Scientist: The surface this antibody Fv covers is mostly helical, with a hydrophobic patch beside an acidic stretch. It belongs to a predicted Cro/CI family transcriptional regulator from Desulfobacteraceae.

The target is: MQDMDDFIIEQLKENPGLIPDLLRDTLQDLNSEDDNFKSLMKTIFYITKSKDGGVSELARKTGLTRQSLYRMFKKGNPTLKTLVSILNGLGVRLEIKAIHG

The starting design is: VH: EVQLQESGPSLVKPSQTLSLTCSVTGDSISAEYVSWIRKFPGNKLEYMGYIDYDGSTYYHPSLKSRISITRDTSKNQHYLQLSSVTTEDTATYYCANSRLYYWGEGTLVTVSA VL: DIVLTQSPATLSVTPGDSVSLSCRASQSIYFVLHWYQQKSHESPRLLIKYLPLLRSGIPSRFSGSGSGTDFTLSINSVETEDFGMYFCQQSLPLPYTFGGGTKLEIK

The predicted pose of the binder on its target:
Amino acid sequence: MQDMDDFIIEQLKENPGLIPDLLRDTLQDLNSEDDNFKSLMKTIFYITKSKDGGVSELARKTGLTRQSLYRMFKKGNPTLKTLVSILNGLGVRLEIKAIHG
Amino acid sequence: EVQLQESGPSLVKPSQTLSLTCSVTGDSISAEYVSWIRKFPGNKLEYMGYIDYDGSTYYHPSLKSRISITRDTSKNQHYLQLSSVTTEDTATYYCANSRLYYWGEGTLVTVSA
Amino acid sequence: DIVLTQSPATLSVTPGDSVSLSCRASQSIYFVLHWYQQKSHESPRLLIKYLPLLRSGIPSRFSGSGSGTDFTLSINSVETEDFGMYFCQQSLPLPYTFGGGTKLEIK
Repeated sequence: MQDMDDFIIEQLKENPGLIPDLLRDTLQDLNSEDDNFKSLMKTIFYITKSKDGGVSELARKTGLTRQSLYRMFKKGNPTLKTLVSILNGLGVRLEIKAIHG
Repeated sequence: EVQLQESGPSLVKPSQTLSLTCSVTGDSISAEYVSWIRKFPGNKLEYMGYIDYDGSTYYHPSLKSRISITRDTSKNQHYLQLSSVTTEDTATYYCANSRLYYWGEGTLVTVSA
Repeated sequence: DIVLTQSPATLSVTPGDSVSLSCRASQSIYFVLHWYQQKSHESPRLLIKYLPLLRSGIPSRFSGSGSGTDFTLSINSVETEDFGMYFCQQSLPLPYTFGGGTKLEIK
């Protein structure tokens, strides 16, 4: 396990208030290019590992196998339905804000 | 794709108010809040503040008494005002989107008598 | 305010060299550190967010590492287009702050 990954996971365990901004930033970086999904999947991996029960608990909450989740973390481009399910399993939800208040 | 462009006078006299406009085009979600950053001679960058989509502002404490950041959502324009300028306010001024992902080209403002 | 100290101030290299640029924070910023490139007559360009997360379209020869207070931007096999200024930036607390920059120049 890499020292940097362990550090990030530990910081998220100790500081869960970082999670919404981290997700928001990686979601806002998305465009038409597949590389953006690598950073988002890595972000979701870090957050999953920072939660009690880790990948096993996320698998239980989403109905996905551990194997499917790890495959997704490395190379996945989840459907919107899958992404919403994963975010809900991690205790966050998408929120729509109007561009003009 | 978001494009930002700063505009305003390039020369301002001491004690006057520096006023700049940031015009935003493209993906308006990415520009839902705008930050102002300036770069001094010598490559020192300073985060000045932002205005959020709901009109909430943040100002750097050292500028709080002199700075105003506003917007006109109907024109997709954001405004920076910095009052009582001195030669120490000479810098290149940038506007940028919410996560500093997209930056304008920057505009040099010289404060000189 | 959190002070970010970048070193060295100038790094002279030949294309093909691999380099590391340092950014040190005056207190822990966890992993909330970002890297920008600024070439002459251009605006800053975001390269990396949140320590290791590469922006879409940035070449994989760029990478970020570090922990807490000590951060490194690595460029594996510098290309001629990579010369310019590099800044680190933190966004943990307001005000956000930037490092003083490292100039990467041709030897």

Colleague: Every structure and change in binding here comes from computation, not measurement. Numbering runs sequentially along each chain, and the binder's residues are marked heavy or light.

Scientist: What does light S56R do to affinity?

Colleague: It is predicted to leave it about the same, so the starting design remains our baseline. In CDR-L2, serine grazes target D35 and N36. Arginine rests against N31 and N36, without evident benefit.

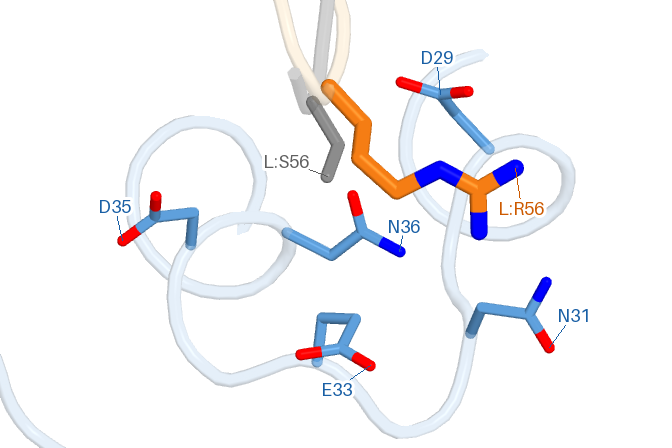
Light S56R is shown near target N31, D35 and N36, with the old side chain gray, the new one orange and target residues blue. Each close-up shows one of several predicted models, with close polar atoms joined by dashes; a bond that most other predictions lack is treated as absent in the text.

Scientist: Should light Y50E be considered a gain-of-binding variant?

Colleague: No, it loses much of the predicted binding. This CDR-L2 tyrosine lies against target L22 and D25 and hydrogen-bonds to D25. Glutamate yields no reliable pose, plausibly because it removes the ring and brings negative charge near an aspartate.

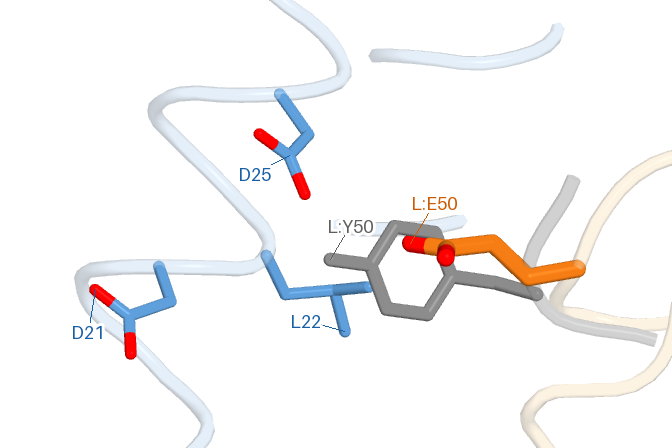
Light Y50E is shown with target D21, L22 and D25.

Scientist: Does light K49R weaken or strengthen the grip?

Colleague: It strengthens the modelled grip and becomes the baseline. The framework lysine forms a salt bridge with target D25, whereas arginine contacts and pairs with D29. Its longer, broader side chain may suit this acidic stretch better.

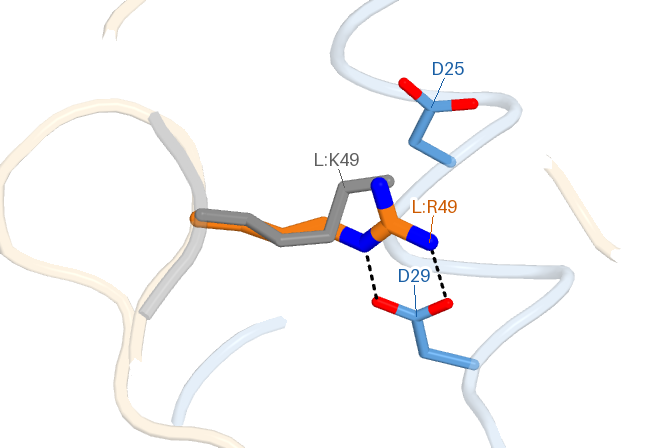
Light K49R is shown with target D25 and D29.

Scientist: Does light Y50N + S56R still hold on as well as before?

Colleague: No, it is predicted to hold far less well. Asparagine keeps the target L22 contact and D25 hydrogen bond but stops packing against D25. Light 56 moves from target N36 to E33, D34 and D35, and light R49 loses its salt bridge. Since S56R alone is neutral on the starting design, I suspect the missing ring, though this pair cannot prove it.

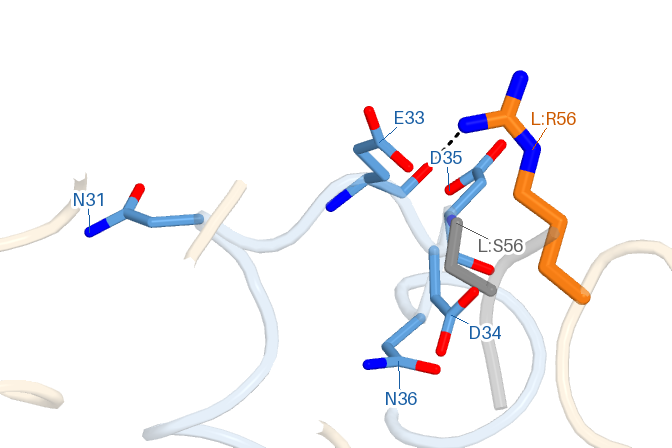
Light S56R is shown with target E33, D34, D35 and N36.

Scientist: Does light F31L favour or disfavour binding?

Colleague: It strongly disfavours predicted binding. This CDR-L1 phenylalanine nestles among target I8, Q11, L12, L18 and L22. With leucine no dependable pose emerges, suggesting that hydrophobicity alone is insufficient.

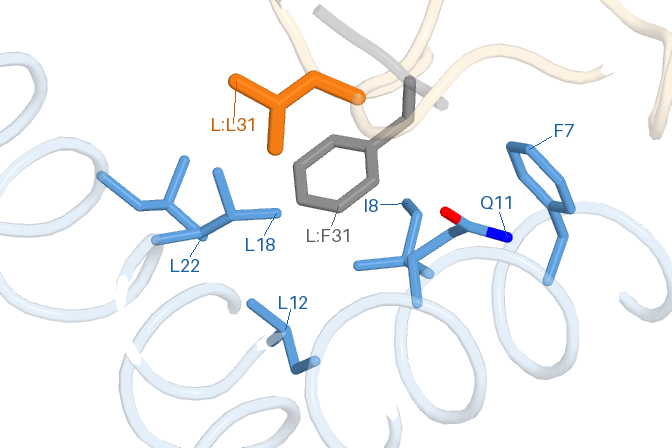
Light F31L is shown with target I8, Q11, L12, L18 and L22.

Scientist: How does heavy S30N affect affinity?

Colleague: Computed affinity hardly moves, and the baseline stays. The CDR-H1 serine has no consistent contact, and asparagine only brushes target Q28. Heavy Y53 loses a hydrogen bond to target K97 at no apparent cost.

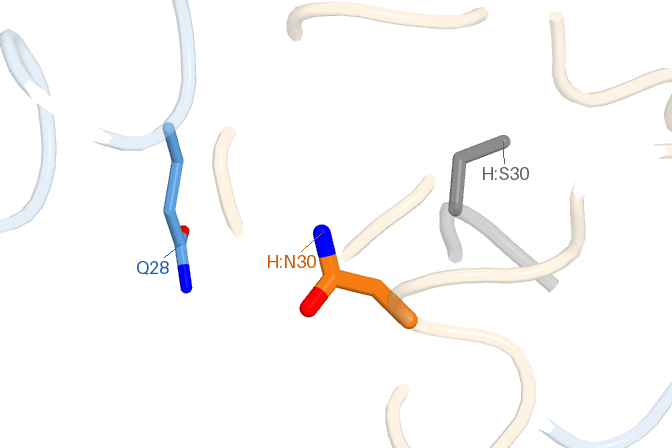
Heavy S30N is shown with target Q28.

Scientist: Is light F31I a gain-of-binding variant?

Colleague: No, predicted binding falls sharply. Isoleucine touches target F7, I8 and Q11 but gives up the ring's contacts with L12, L18 and L22. The shorter, branched side chain seems unable to span the patch.

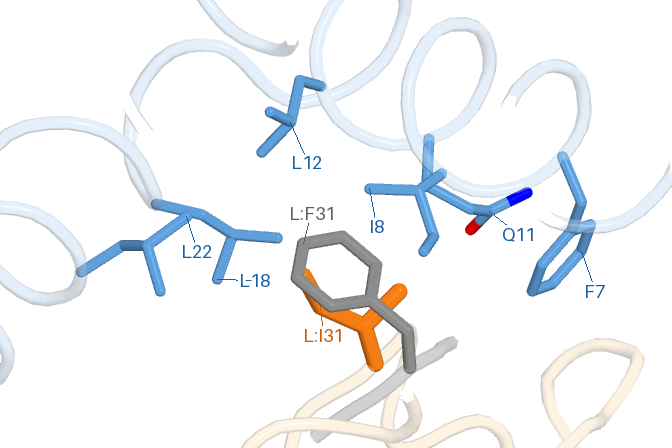
Light F31I is shown with target F7, I8, Q11, L12, L18 and L22.

Scientist: Does light P52F loosen or tighten the grip?

Colleague: It tightens the predicted grip and joins light K49R in the baseline. The CDR-L2 proline touches target M4 and I8, while phenylalanine reaches I8, L22, K42 and Y46. Neighbouring light L53 trades target K42 for T26. Broader packing may outweigh the loss of light R49's salt bridge and light Y50's hydrogen bond, though removing proline could also relax the loop.

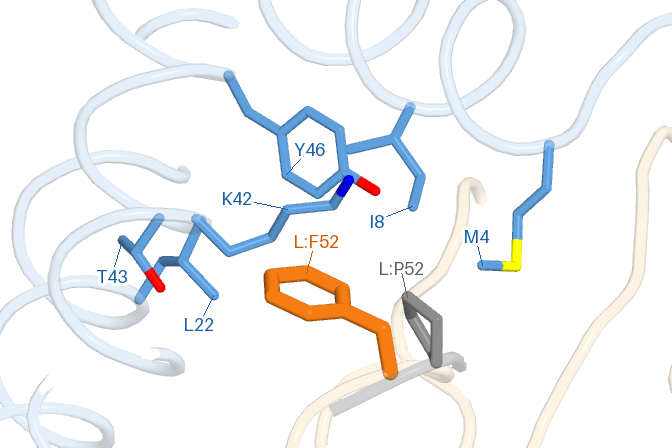
Light P52F is shown with target M4, I8, L22, K42 and Y46.

Scientist: Does light L53F hold on as well as that baseline?

Colleague: No, its modelled hold is much weaker. The CDR-L2 leucine touches target T26, and phenylalanine keeps that and adds S39. Light S67 loses a hydrogen bond to the target Q2 backbone, but the contacts do not readily explain so large a drop.

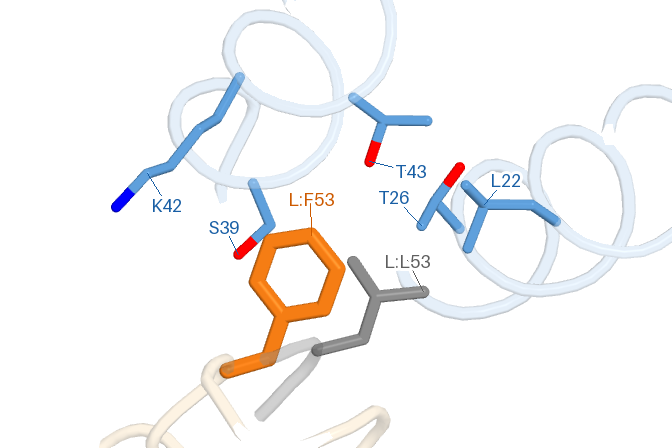
Light L53F is shown with target T26, S39 and K42.

Scientist: Does heavy S28L + light F52V favour or disfavour binding?

Colleague: It favours predicted binding, and both replacements enter the baseline. In CDR-H1, serine skims target I99, while leucine has no lasting contact. Light V52 keeps target I8 and Y46, regains M4, and releases L22 and K42. The pose shifts, and heavy R99 loses both its salt bridge with target D25 and its proximity to the like-charged R24. Valine may let the surfaces settle better, but neither replacement can be credited alone.

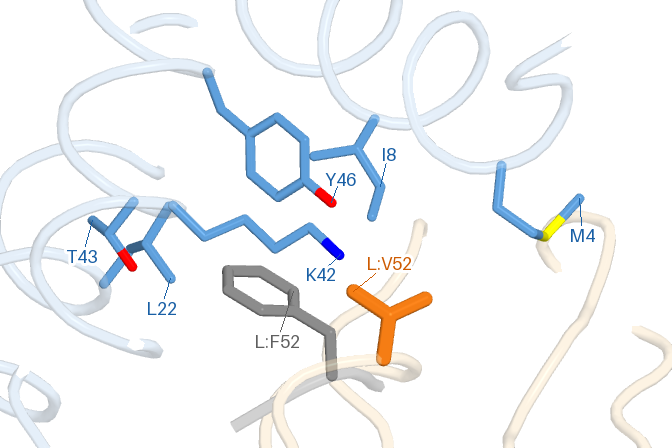
Light F52V is shown with target M4, I8, L22, K42 and Y46.

Scientist: What does heavy I29L + light F31L do to affinity?

Colleague: It greatly reduces expected affinity. Heavy 29, in CDR-H1, touches target I99 either way. Light 31 retains only target I8, and heavy R99 slips from target Q28 and D29 toward D25. Losing phenylalanine is the likelier cause, given the earlier single replacements there.

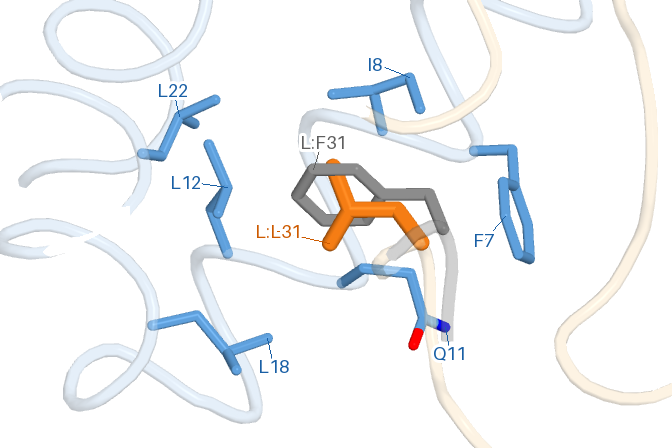
Light F31L is shown with target I8, Q11, L12, L18 and L22.

Scientist: Does heavy E32N count as a gain-of-binding variant?

Colleague: No, it is predicted to be neutral and is not kept. The CDR-H1 glutamate scarcely reaches target Q28, and asparagine finds no regular partner, so little seems to depend on this position.

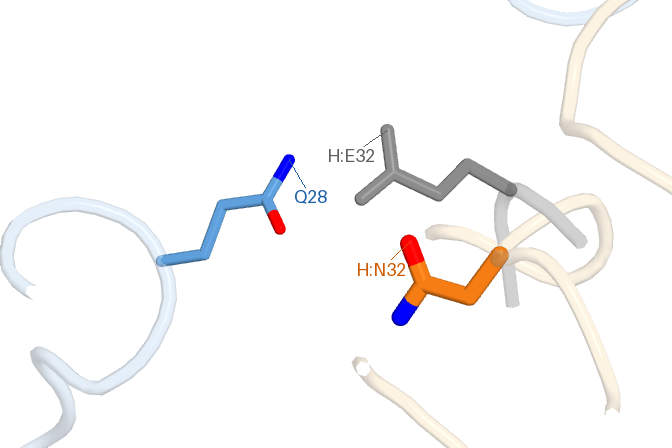
Heavy E32N is shown with target Q28.

Scientist: On the present baseline, does heavy S30N weaken or strengthen the grip?

Colleague: Neither, the computed grip is essentially unchanged, so serine stays. Again, a side chain without a stable contact gives way to one that merely grazes target Q28.

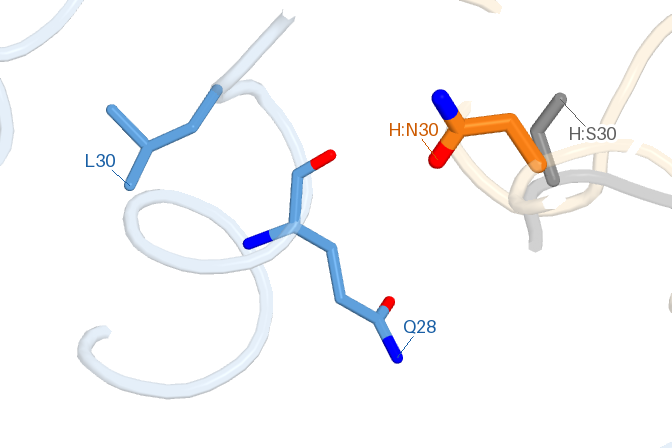
Heavy S30N is shown with target Q28 and L30.

Scientist: Does light L53V still hold the target as well?

Colleague: No, it is expected to hold far less well. Leucine now rests against target S39 and K42, whereas valine hardly reaches S39. Light V52 also loses target Y46, and light S56 loses hydrogen bonds to target D35 and N36. With phenylalanine also faring poorly, leucine's particular shape may be what seats this loop.

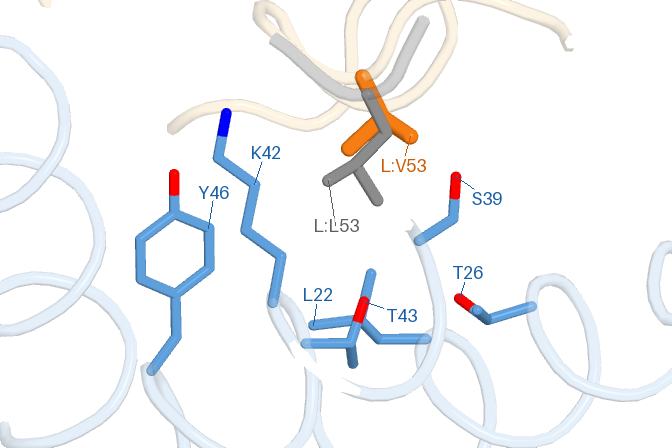
Light L53V is shown with target S39, K42 and Y46.

Scientist: Does light Y30K favour or disfavour binding?

Colleague: It does neither in the prediction, and tyrosine stays. Both side chains lie against target N15 and L18 from CDR-L1, so lysine's long hydrocarbon stem may stand in for the ring.

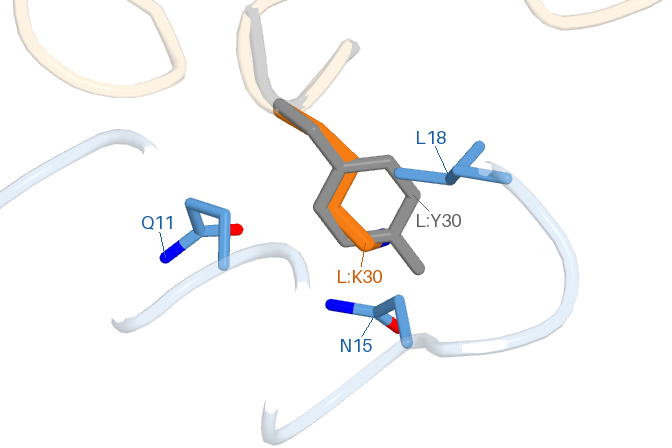
Light Y30K is shown with target Q11, N15 and L18.

Scientist: What happens to affinity with heavy Y101S + light Y50I?

Colleague: Predicted affinity drops steeply. The CDR-H3 tyrosine packs against target D29 and D34 and hydrogen-bonds to D34 and N36, while serine just brushes D29. Light I50 keeps target L22 but loses the packing and hydrogen bond with D25, and light R49 switches from target D29 to D25. Either replacement, or both, could be responsible.

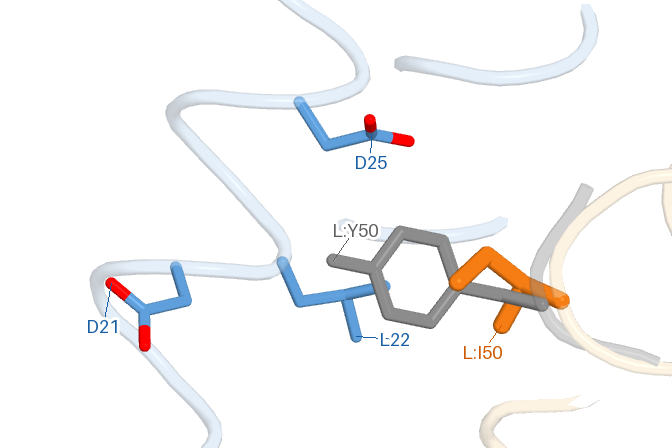
Light Y50I is shown with target D21, L22 and D25.

Scientist: Which design comes out best overall?

Colleague: The one carrying heavy S28L + light K49R + light P52V. It is predicted to bind far better than the start, with a confidently modelled interface.

Its sequence is: VH: EVQLQESGPSLVKPSQTLSLTCSVTGDLISAEYVSWIRKFPGNKLEYMGYIDYDGSTYYHPSLKSRISITRDTSKNQHYLQLSSVTTEDTATYYCANSRLYYWGEGTLVTVSA VL: DIVLTQSPATLSVTPGDSVSLSCRASQSIYFVLHWYQQKSHESPRLLIRYLVLLRSGIPSRFSGSGSGTDFTLSINSVETEDFGMYFCQQSLPLPYTFGGGTKLEIK

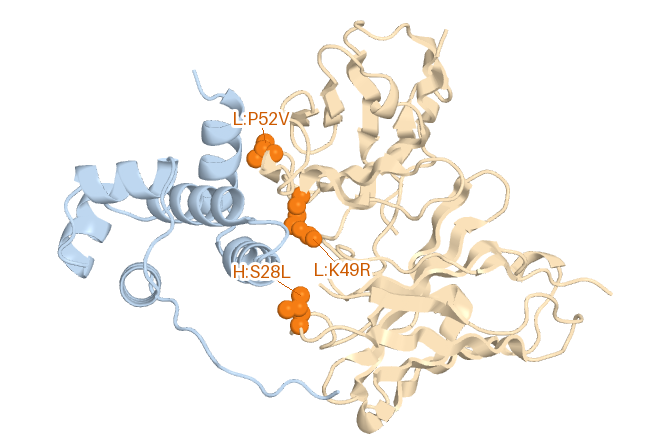
The whole final complex is shown with the target pale blue, the binder pale orange and side chains that differ from the start as orange spheres.

Scientist: So what does this target want from a binder?

Colleague: The predictions favour closely fitted light-chain packing on its helices. That means phenylalanine at light 31, spanning target I8 to L22, and tyrosine at light 50, offering a ring and a hydroxyl to target L22 and D25. Light 53 does best as leucine, against target S39 and K42. Light 52 favours a hydrophobic side chain reaching target I8 and Y46, although valine's advantage appears only alongside heavy S28L.

At the acidic stretch, arginine is favoured over lysine at light 49. In the final model it pairs with target D29, as does heavy R99, while heavy Y101 and light S56 hydrogen-bond to the target loop from D34 to N36. No variant isolates the contribution of those two heavy residues.

The single replacements at heavy 30 and 32 and light 30 and 56 make little predicted difference. What to avoid is trading the light 31 ring for an aliphatic side chain, removing the light 50 ring, or making light 53 bulkier or shorter.